# A minibinder at the surface of a DUF5004 protein

The target is a DUF5004 domain-containing protein from Flavobacteriaceae: MKKNAFMCLAVLVTGIFITSCNSDDGGDCLGDFTGALTENEQKLTGTWILSSIVSIEEVDITDDGEDNPSNNIYAQYSDCQKSTFYTFNSDRTYQIGQSQSFEGCENVLTTEGTWQLSSQTLGMVRNCLLQNIVINFSADETNFYFSDNYTVTEVDGNTVQTDITFTYTLTP

The starting design is a 76-residue minibinder: SKEQYREVLEEYFAFLGLSVEEVLKNLDLSDEDEAEAFFAKRARKKGVPPIFEPIIPEFGVKSLREFVRKVAEILQ

Folding the sequences together gives this model.
């Protein structure tokens, strides 16, 4: 028995990339992150709930009839908006949810994909699309946070360009 | 990839109570000031944050102006 059955080995290779990717899929899709978590990555596992949003410039984003700009954007969020969360699992899956399906929070947007944390860079892949964020941990590692420069459209239509820091707190 | 961006955008529009058809019927996306005002008003009415973290992380937009431009790119 010559190994024309070994051409079956080539078939196995073909079967492998047919089921998961094109022929090594030279850049037509960013694949999922895989493999065991590093010690650094294990710090991020769990569910983290939005706990703070602070801007350098004051903004007013609520349509509450009051002209009260503030650096505390979190206080201007509704309860459903405050329930925004990240979950990072040890199997490298993640979920991001805004307005989870709790009572009174009818419209929920949930996204799912796979993640990795390389140094401080959190990579998230969903639908072959990659996003990277640079995150930091608090000293006690019960919070992670990230900052960027945003242009905020206030309730009155004015725009404010400001740095904003988002903080997420690990749930027990 | 362009179809994947369209899928993400349609999810976000549904979150705002919109469809692509409604957007294209009511907006000229090349008029960025009016499009920005439209999306800002709709987001506030639905209790959606005016800053796009983390709703559409794949777009990487940091302003409503950037969002409007991304929408125009996707829907052309």
């Amino acid at each position: 028995m010559k190994k024309n059955a070994f051409m079956c080995l080539a078939v196995l290779v073909t079967g492998i990339f047919i089921t998961s990717c094109n022929s090594d899929d030279g850049g037509d899709c960013l694949g999922d992150f895989t493999g065991a978590l590093t010690e650094n990555e294990q710090k991020l596992t769990g569910t983290w709930i939005l706990s703070s949003i602070v801007s350098i410039e004051e903004v007013d984003i609520t349509d509450d009839g009051e002209d009260n700009p503030s650096n505390n954007i979190y206080a201007q969020y509704s309860d459903c908006q405050k329930s925004t969360f990240y979950t990072f699992n040890s199997d490298r899956t993640y979920q991001i949810g805004q307005s989870q399906s709790f009572e009174g929070c009818e419209n929920v947007l949930t996204t799912e994909g796979t993640w990795q944390l390389s140094s401080q860079t959190l990579g998230m892949v969903r639908n072959c699309l990659l996003q990277n964020i640079v995150i930091n941990f608090s000293a006690d590692e019960t919070n992670f946070y990230f900052s960027d420069n945003y242009t905020v459209t206030e309730v009155d239509g004015n725009t404010v360009q400001t740095d904003i820091t988002f903080t997420y707190t690990l749930t027990p | 990839s362009k179809e994947q961006y369209r899928e993400v955008l349609e999810e976000y529009f549904a979150f705002l109570g919109l469809s692509v058809e409604e957007v294209l019927k009511n907006l000229d996306l090349s008029d960025e000031d009016e499009a920005e005002a439209f999306f800002a008003k709709r987001a506030r009415k639905k209790g959606v944050p005016p800053i796009f973290e983390p709703i559409i992380p794949e777009f990487g937009v940091k302003s409503l102006r950037e969002f409007v431009r991304k929408v125009a790119e996707i829907l052309q």

The site lies mostly on the target's strands, where hydrophobic side chains such as L109, L129 and F166 sit among polar and charged ones such as Q98, R126 and D148. The binder meets it mainly through helix 1 and the long loop after helix 3. All structures and outcomes here are computed, and none has been measured. Each trial starts from the running best and is compared with it.

## The long loop and helix 3

Trial 1 makes the replacement I55M, at a loop isoleucine resting on target Q98. Predicted binding is about the same, so the starting design stays. Methionine only grazes Q98, and binder P57 loses its backbone hydrogen bond to target Q131. Extra length seems to offer little here.

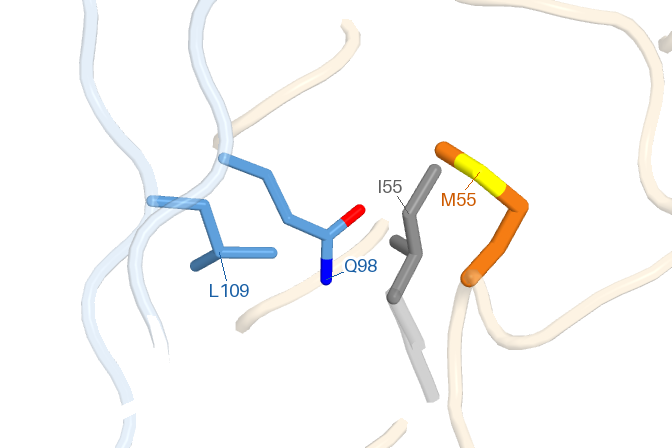
I55M beside target Q98 and L109, with the old side chain gray, the new one orange and target residues blue. These views use one predicted model apiece and draw its polar contacts as dashes; the text goes by what most predictions agree on, which may be fewer bonds.

Trial 2 combines E53D and S63M. The glutamate lies against target F146 and F166 and hydrogen-bonds to Y168, while the serine touches target T151. The variant is predicted to bind far more weakly and is dropped. It cannot be placed reliably on the target. Aspartate may be too short to reach the tyrosine, though methionine could also be responsible.

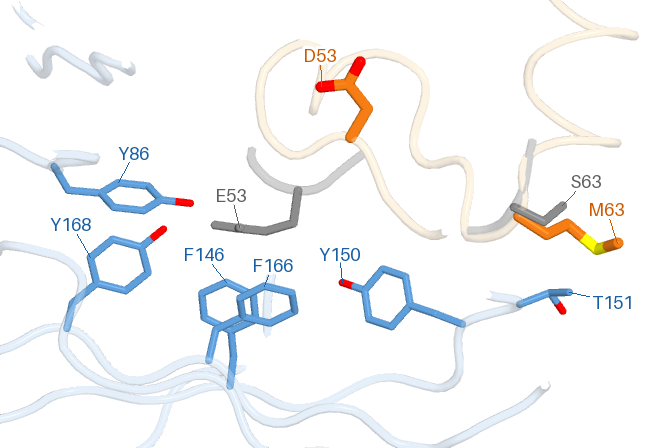
E53D and S63M laid onto the earlier design's pose, near target F146, T151, F166 and Y168.

Trial 3 pairs K46R, at a helix 3 lysine with no lasting contact, with I51L, at a loop isoleucine touching target V152 and F166. The pair is predicted to stabilize the complex and joins the running best. Arginine lies along target Q100 and F102, hydrogen-bonds to Q100, and forms backbone hydrogen bonds with S101 and F102. Leucine keeps only V152, and binder R44 lets go of target E154 and V155. The arginine's contacts plausibly outweigh these losses, but neither replacement is tested alone.

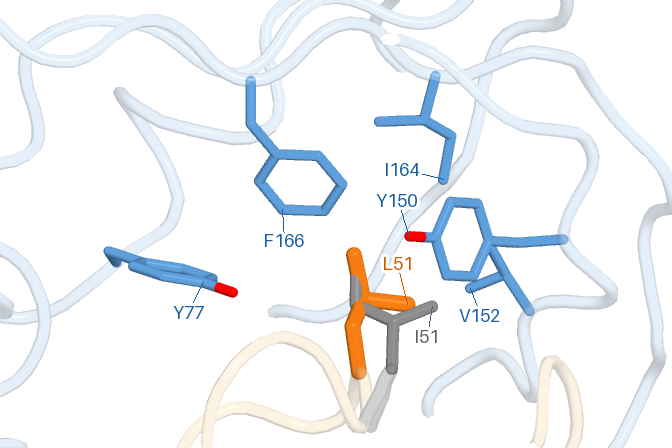
I51L among target Y77, Y150, V152, I164 and F166.

Trial 4 introduces A40H in helix 3 and I56G in the loop, where neither old residue consistently touches the target. This design is expected to be a stronger binder, and both replacements carry forward. Histidine meets target T153 and V155 and hydrogen-bonds to the E154 backbone, while glycine makes no lasting contact. Binder Y12 also reaches target L109, and binder F15 reaches target S99. Histidine may bridge a gap that alanine cannot, or glycine may let the loop relax.

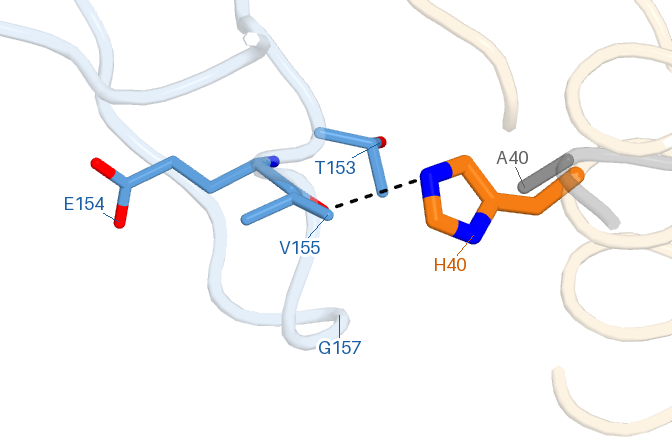
A40H beside target T153, E154 and V155.

Trial 5 tests E53H with K62W. Binder E53 now hydrogen-bonds to target Y77 and touches F166. Binder K62 rests on target Y150, forms a salt bridge with D148 and pairs its backbone with T151. The combination is computed to be strongly unfavorable and is discarded. No dependable pose emerges, perhaps because bulky rings cannot reproduce the polar contacts of these flexible, charged residues.

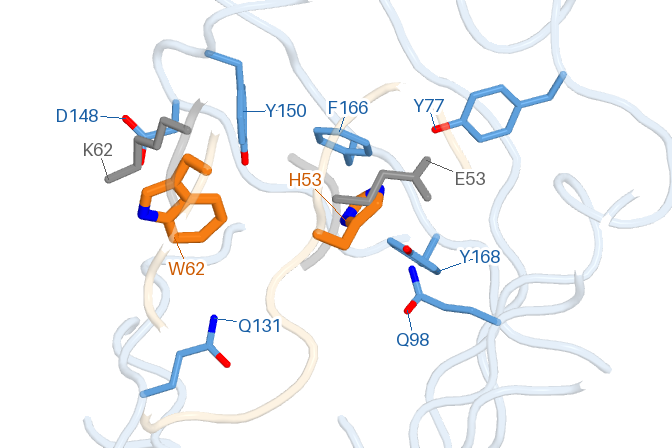
E53H and K62W with target Y77, D148, Y150 and F166.

Trial 6 makes P49H and F59Q. The proline sits against target Y77, Q81 and Q98, and the phenylalanine brushes target Q131. The variant is about level by the score and is not kept. The binder shifts, with histidine on target I61 and glutamine just reaching L130. Binder R44 gains a hydrogen bond to the target's V155 backbone while binder E53 leaves target F166, so gains and losses may cancel.

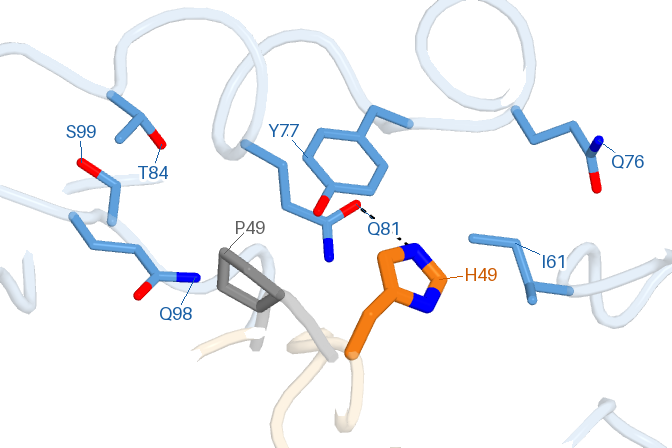
P49H near target I61, Y77, Q81 and Q98.

## Helix 1 and the loop across the strands

Trial 7 joins F15M to F52I. Binder F15, in helix 1, covers target Q98, S99, Q100, V108 and L109, with a backbone hydrogen bond to Q100. Binder F52 touches target Y150, V152, I164 and F166. The pair is predicted to destabilize the complex and is set aside. Methionine retains only Q100 and L109, isoleucine loses I164, and binder R46 releases target Q100. Both rings probably cover surface that their substitutes cannot.

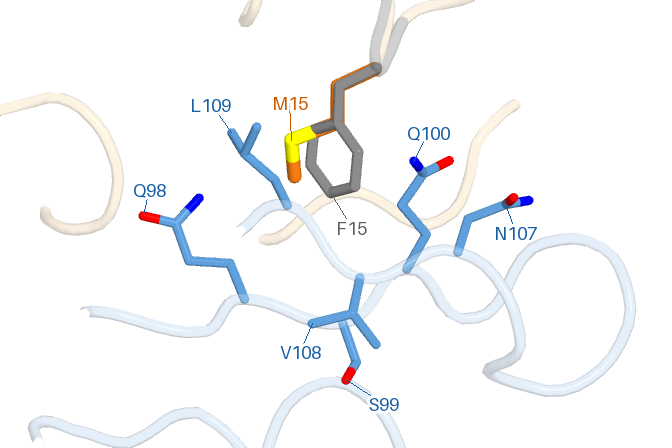
F15M against target Q98, S99, Q100, V108 and L109.

Trial 8 is G60Q, at a loop glycine whose backbone hydrogen-bonds to target Q131. Computed binding hardly changes, and glycine stays. Glutamine leans on Q131 in place of that bond, apparently an even exchange.

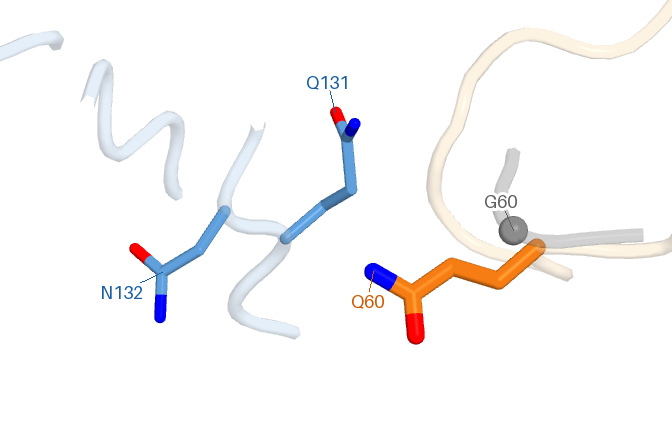
G60Q beside target Q131 and N132.

Trial 9 combines F15V, at the ring covering the target's Q100 and L109 patch, with I55K, at an isoleucine that now only skims target Q98. The result is inferior by the score and is dropped. Valine holds just Q100 and L109, and binder Q4 and E7 lose their hydrogen bonds to target N127. Lysine reaches target I96 and Q98, and its loop neighbors add contacts, but these may not offset a loosened helix 1.

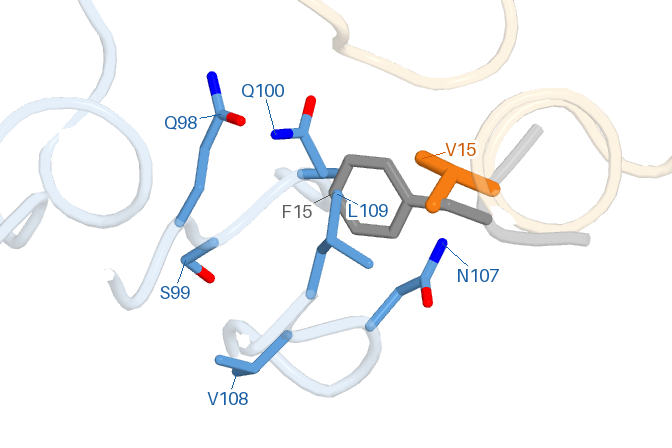
F15V with target Q98, Q100, V108 and L109.

Trial 10 places S1Q at the binder's first residue, which has no regular partner on the target. Predicted affinity is essentially unchanged, so serine remains. Glutamine makes only glancing contact with target L129, probably too peripheral to matter.

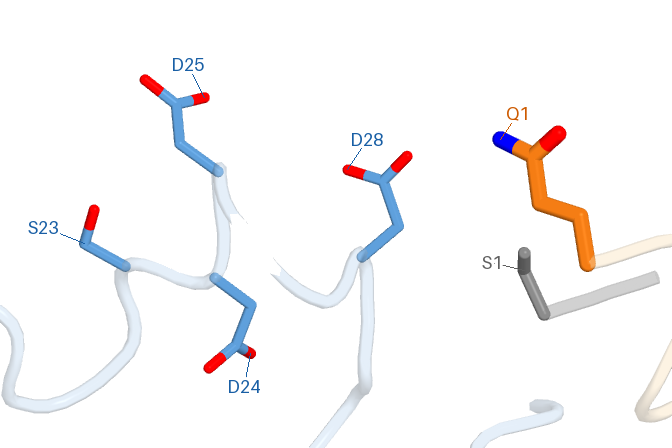
S1Q near target S23, D24, D25 and D28.

Trial 11 makes E11N in helix 1, where glutamate forms a salt bridge with target R126. The score is much the same, and glutamate is retained. Asparagine gives up the bridge and just brushes target L109. The charge pair may be worth little because water competes for both partners.

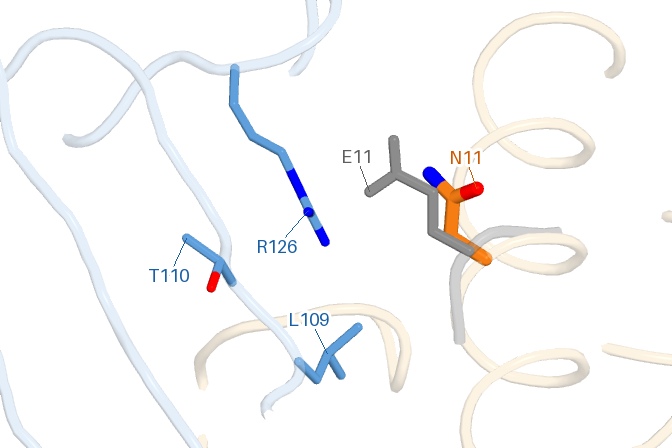
E11N near target L109, T110 and R126.

Trial 12 is Y5F, at a helix 1 tyrosine lying on target L129. The replacement is computed to be neutral and is not adopted. Phenylalanine keeps the contact, suggesting that the hydroxyl contributes little.

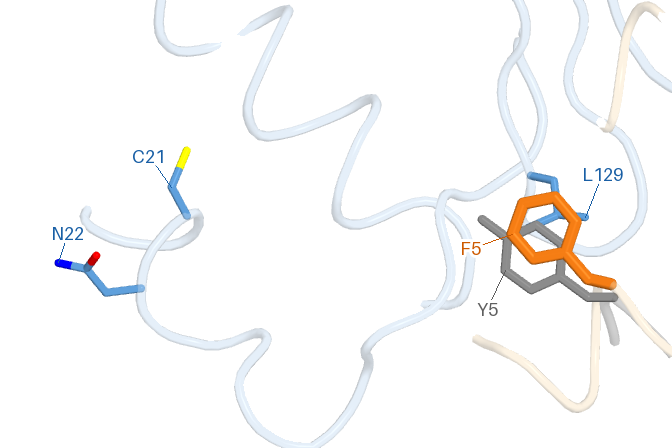
Y5F beside target C21, N22 and L129.

## The ends of the loop and the face of helix 1

Trial 13 pairs F59S with K62Y. The phenylalanine lightly touches target Q131, and the lysine engages target D148, Y150 and T151. A much weaker binder is expected, and the pair is rejected. Its pose is too uncertain to read. As in trial 5, an aromatic residue displaces K62, which points to loss of the D148 salt bridge without isolating it.

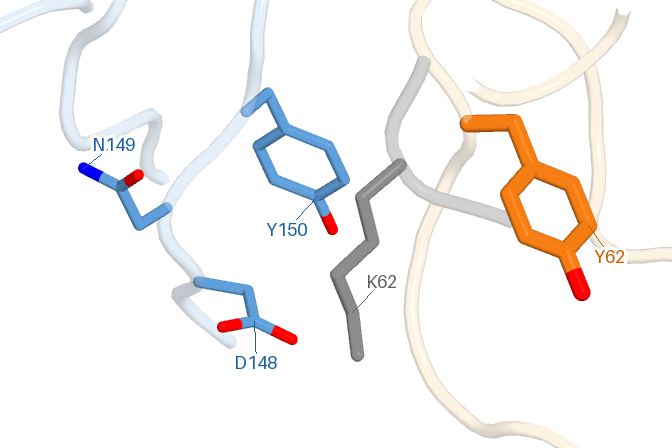
K62Y with target D148, N149 and Y150.

Trial 14 makes Q4D and G56Q. Binder Q4 touches target N127 and C128, with a backbone hydrogen bond to N127, while the glycine has no steady partner. Predicted binding stays about level, and neither is kept. Aspartate preserves the bond, as a backbone interaction allows, and trades C128 for target L129. The new glutamine only skims target Q98, L109 and T111, so glycine appears dispensable there.

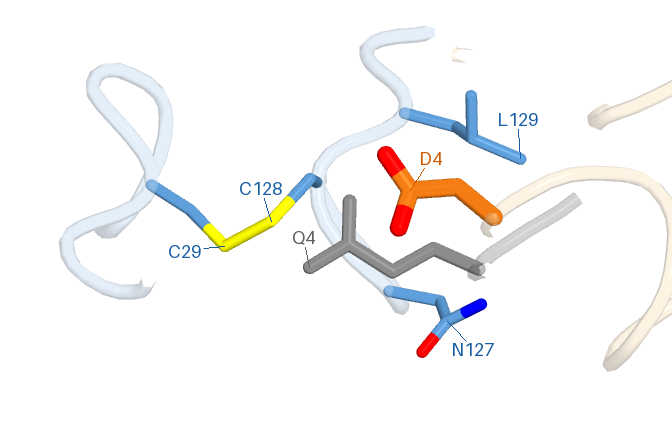
Q4D beside target N127, C128 and L129.

Trial 15 combines F15T, at the ring spanning the target's Q100 and L109 patch, with E53S, at the glutamate contacting target Y77 and F166. This variant is predicted to bind more weakly and is discarded. Threonine touches only Q100, and serine has no lasting contact. Both side chains are probably too short to do their predecessors' work.

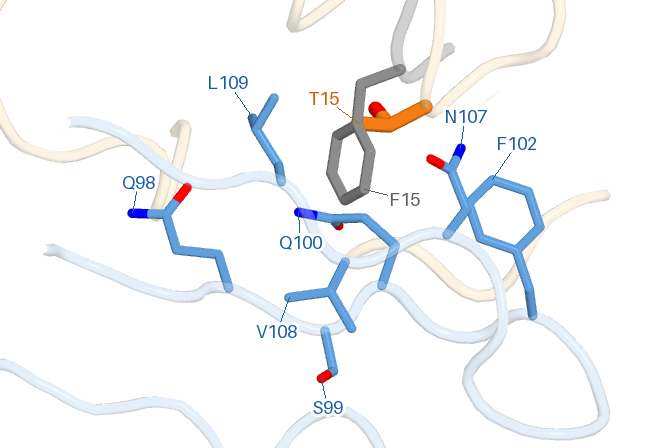
F15T with target Q98, Q100, V108 and L109.

Trial 16 tests G47S and F59Y. The glycine's backbone hydrogen-bonds to target Q81 and S101, and the phenylalanine grazes target Q131. Together they are computed to be unfavorable and are dropped. Serine keeps both bonds and tyrosine settles against Q131, but binder R46 loses its backbone pairing with target S101 and F102. A side chain at position 47 may disturb a conformation that glycine permits, although tyrosine could contribute.

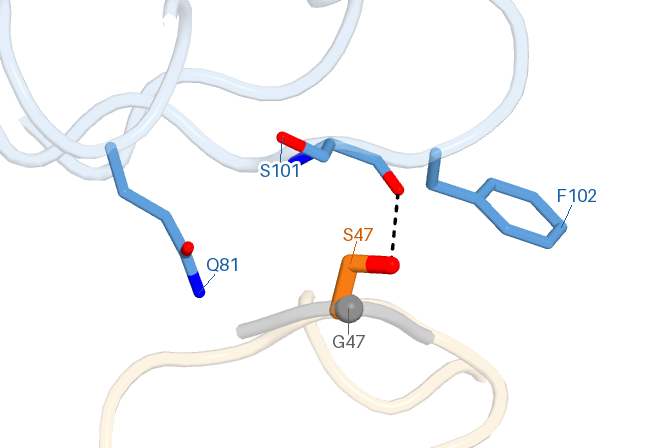
G47S near target Q81, S101 and F102.

Trial 17 makes Y5E, again at the tyrosine on target L129. No appreciable change in binding is predicted, and tyrosine stays. Glutamate also rests on L129, so this contact seems not to require a ring.

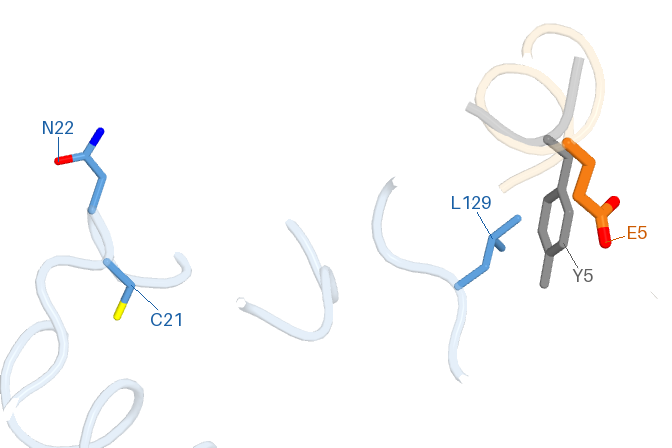
Y5E beside target C21, N22 and L129.

Trial 18 is I55V, at the loop isoleucine in faint contact with target Q98. The variant is predicted to bind more tightly and becomes the running best. Valine sits against target M124 and Q131. Binder L51 gains target I73, binder P54 gains target I133, and binder E53 hydrogen-bonds to target Y86, though binder P49 leaves target Y77. A smaller branched side chain probably seats the loop in a way that isoleucine, methionine and lysine do not.

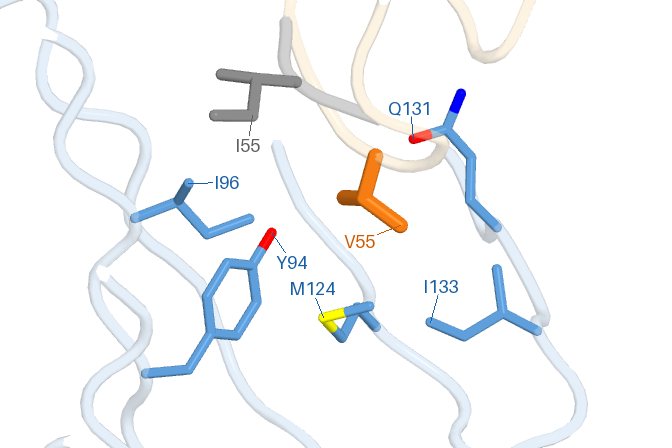
I55V, with the old binder laid onto the new pose, near target I96, M124, Q131 and I133.

## The interface as a whole

The overall best design carries A40H, K46R, I51L, I55V and I56G, and is predicted to bind far more tightly than the start.

Its sequence is: SKEQYREVLEEYFAFLGLSVEEVLKNLDLSDEDEAEAFFHKRARKRGVPPLFEPVGPEFGVKSLREFVRKVAEILQ

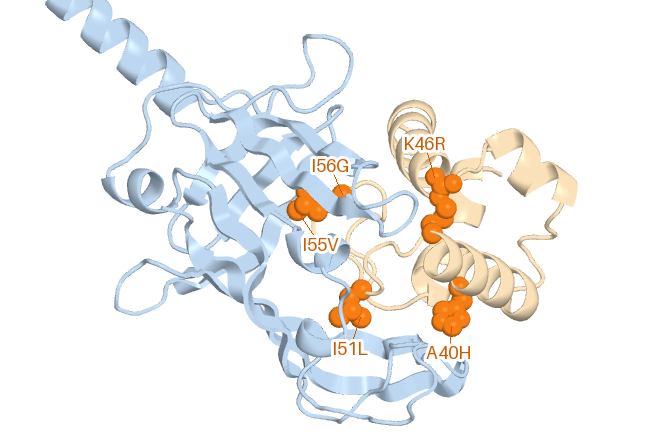
The final complex, with the target pale blue, the binder pale orange and side chains that differ from the start as orange spheres.

The predictions favor a binder with a broad aromatic side chain at position 15, spanning target Q98 to Q100 and L109. They favor glutamate at 53, reaching target Y86 and Y168, and lysine at 62, opposite target D148. The evidence for all three comes from paired replacements. The clearest single preference is for a compact, branched valine at 55, against target M124 and Q131.

In helix 3, the favored designs have histidine at 40 and arginine at 46, each combining packing with hydrogen bonds, though their benefit cannot be separated from that of glycine at 56 and leucine at 51. Binder positions 1, 4, 5, 11 and 60 tolerate the replacements tried.

The predictions argue against smaller, nonaromatic residues at 15, shortened or ring-shaped side chains at 53, aromatic residues at 62 and, more tentatively, giving up glycine at 47.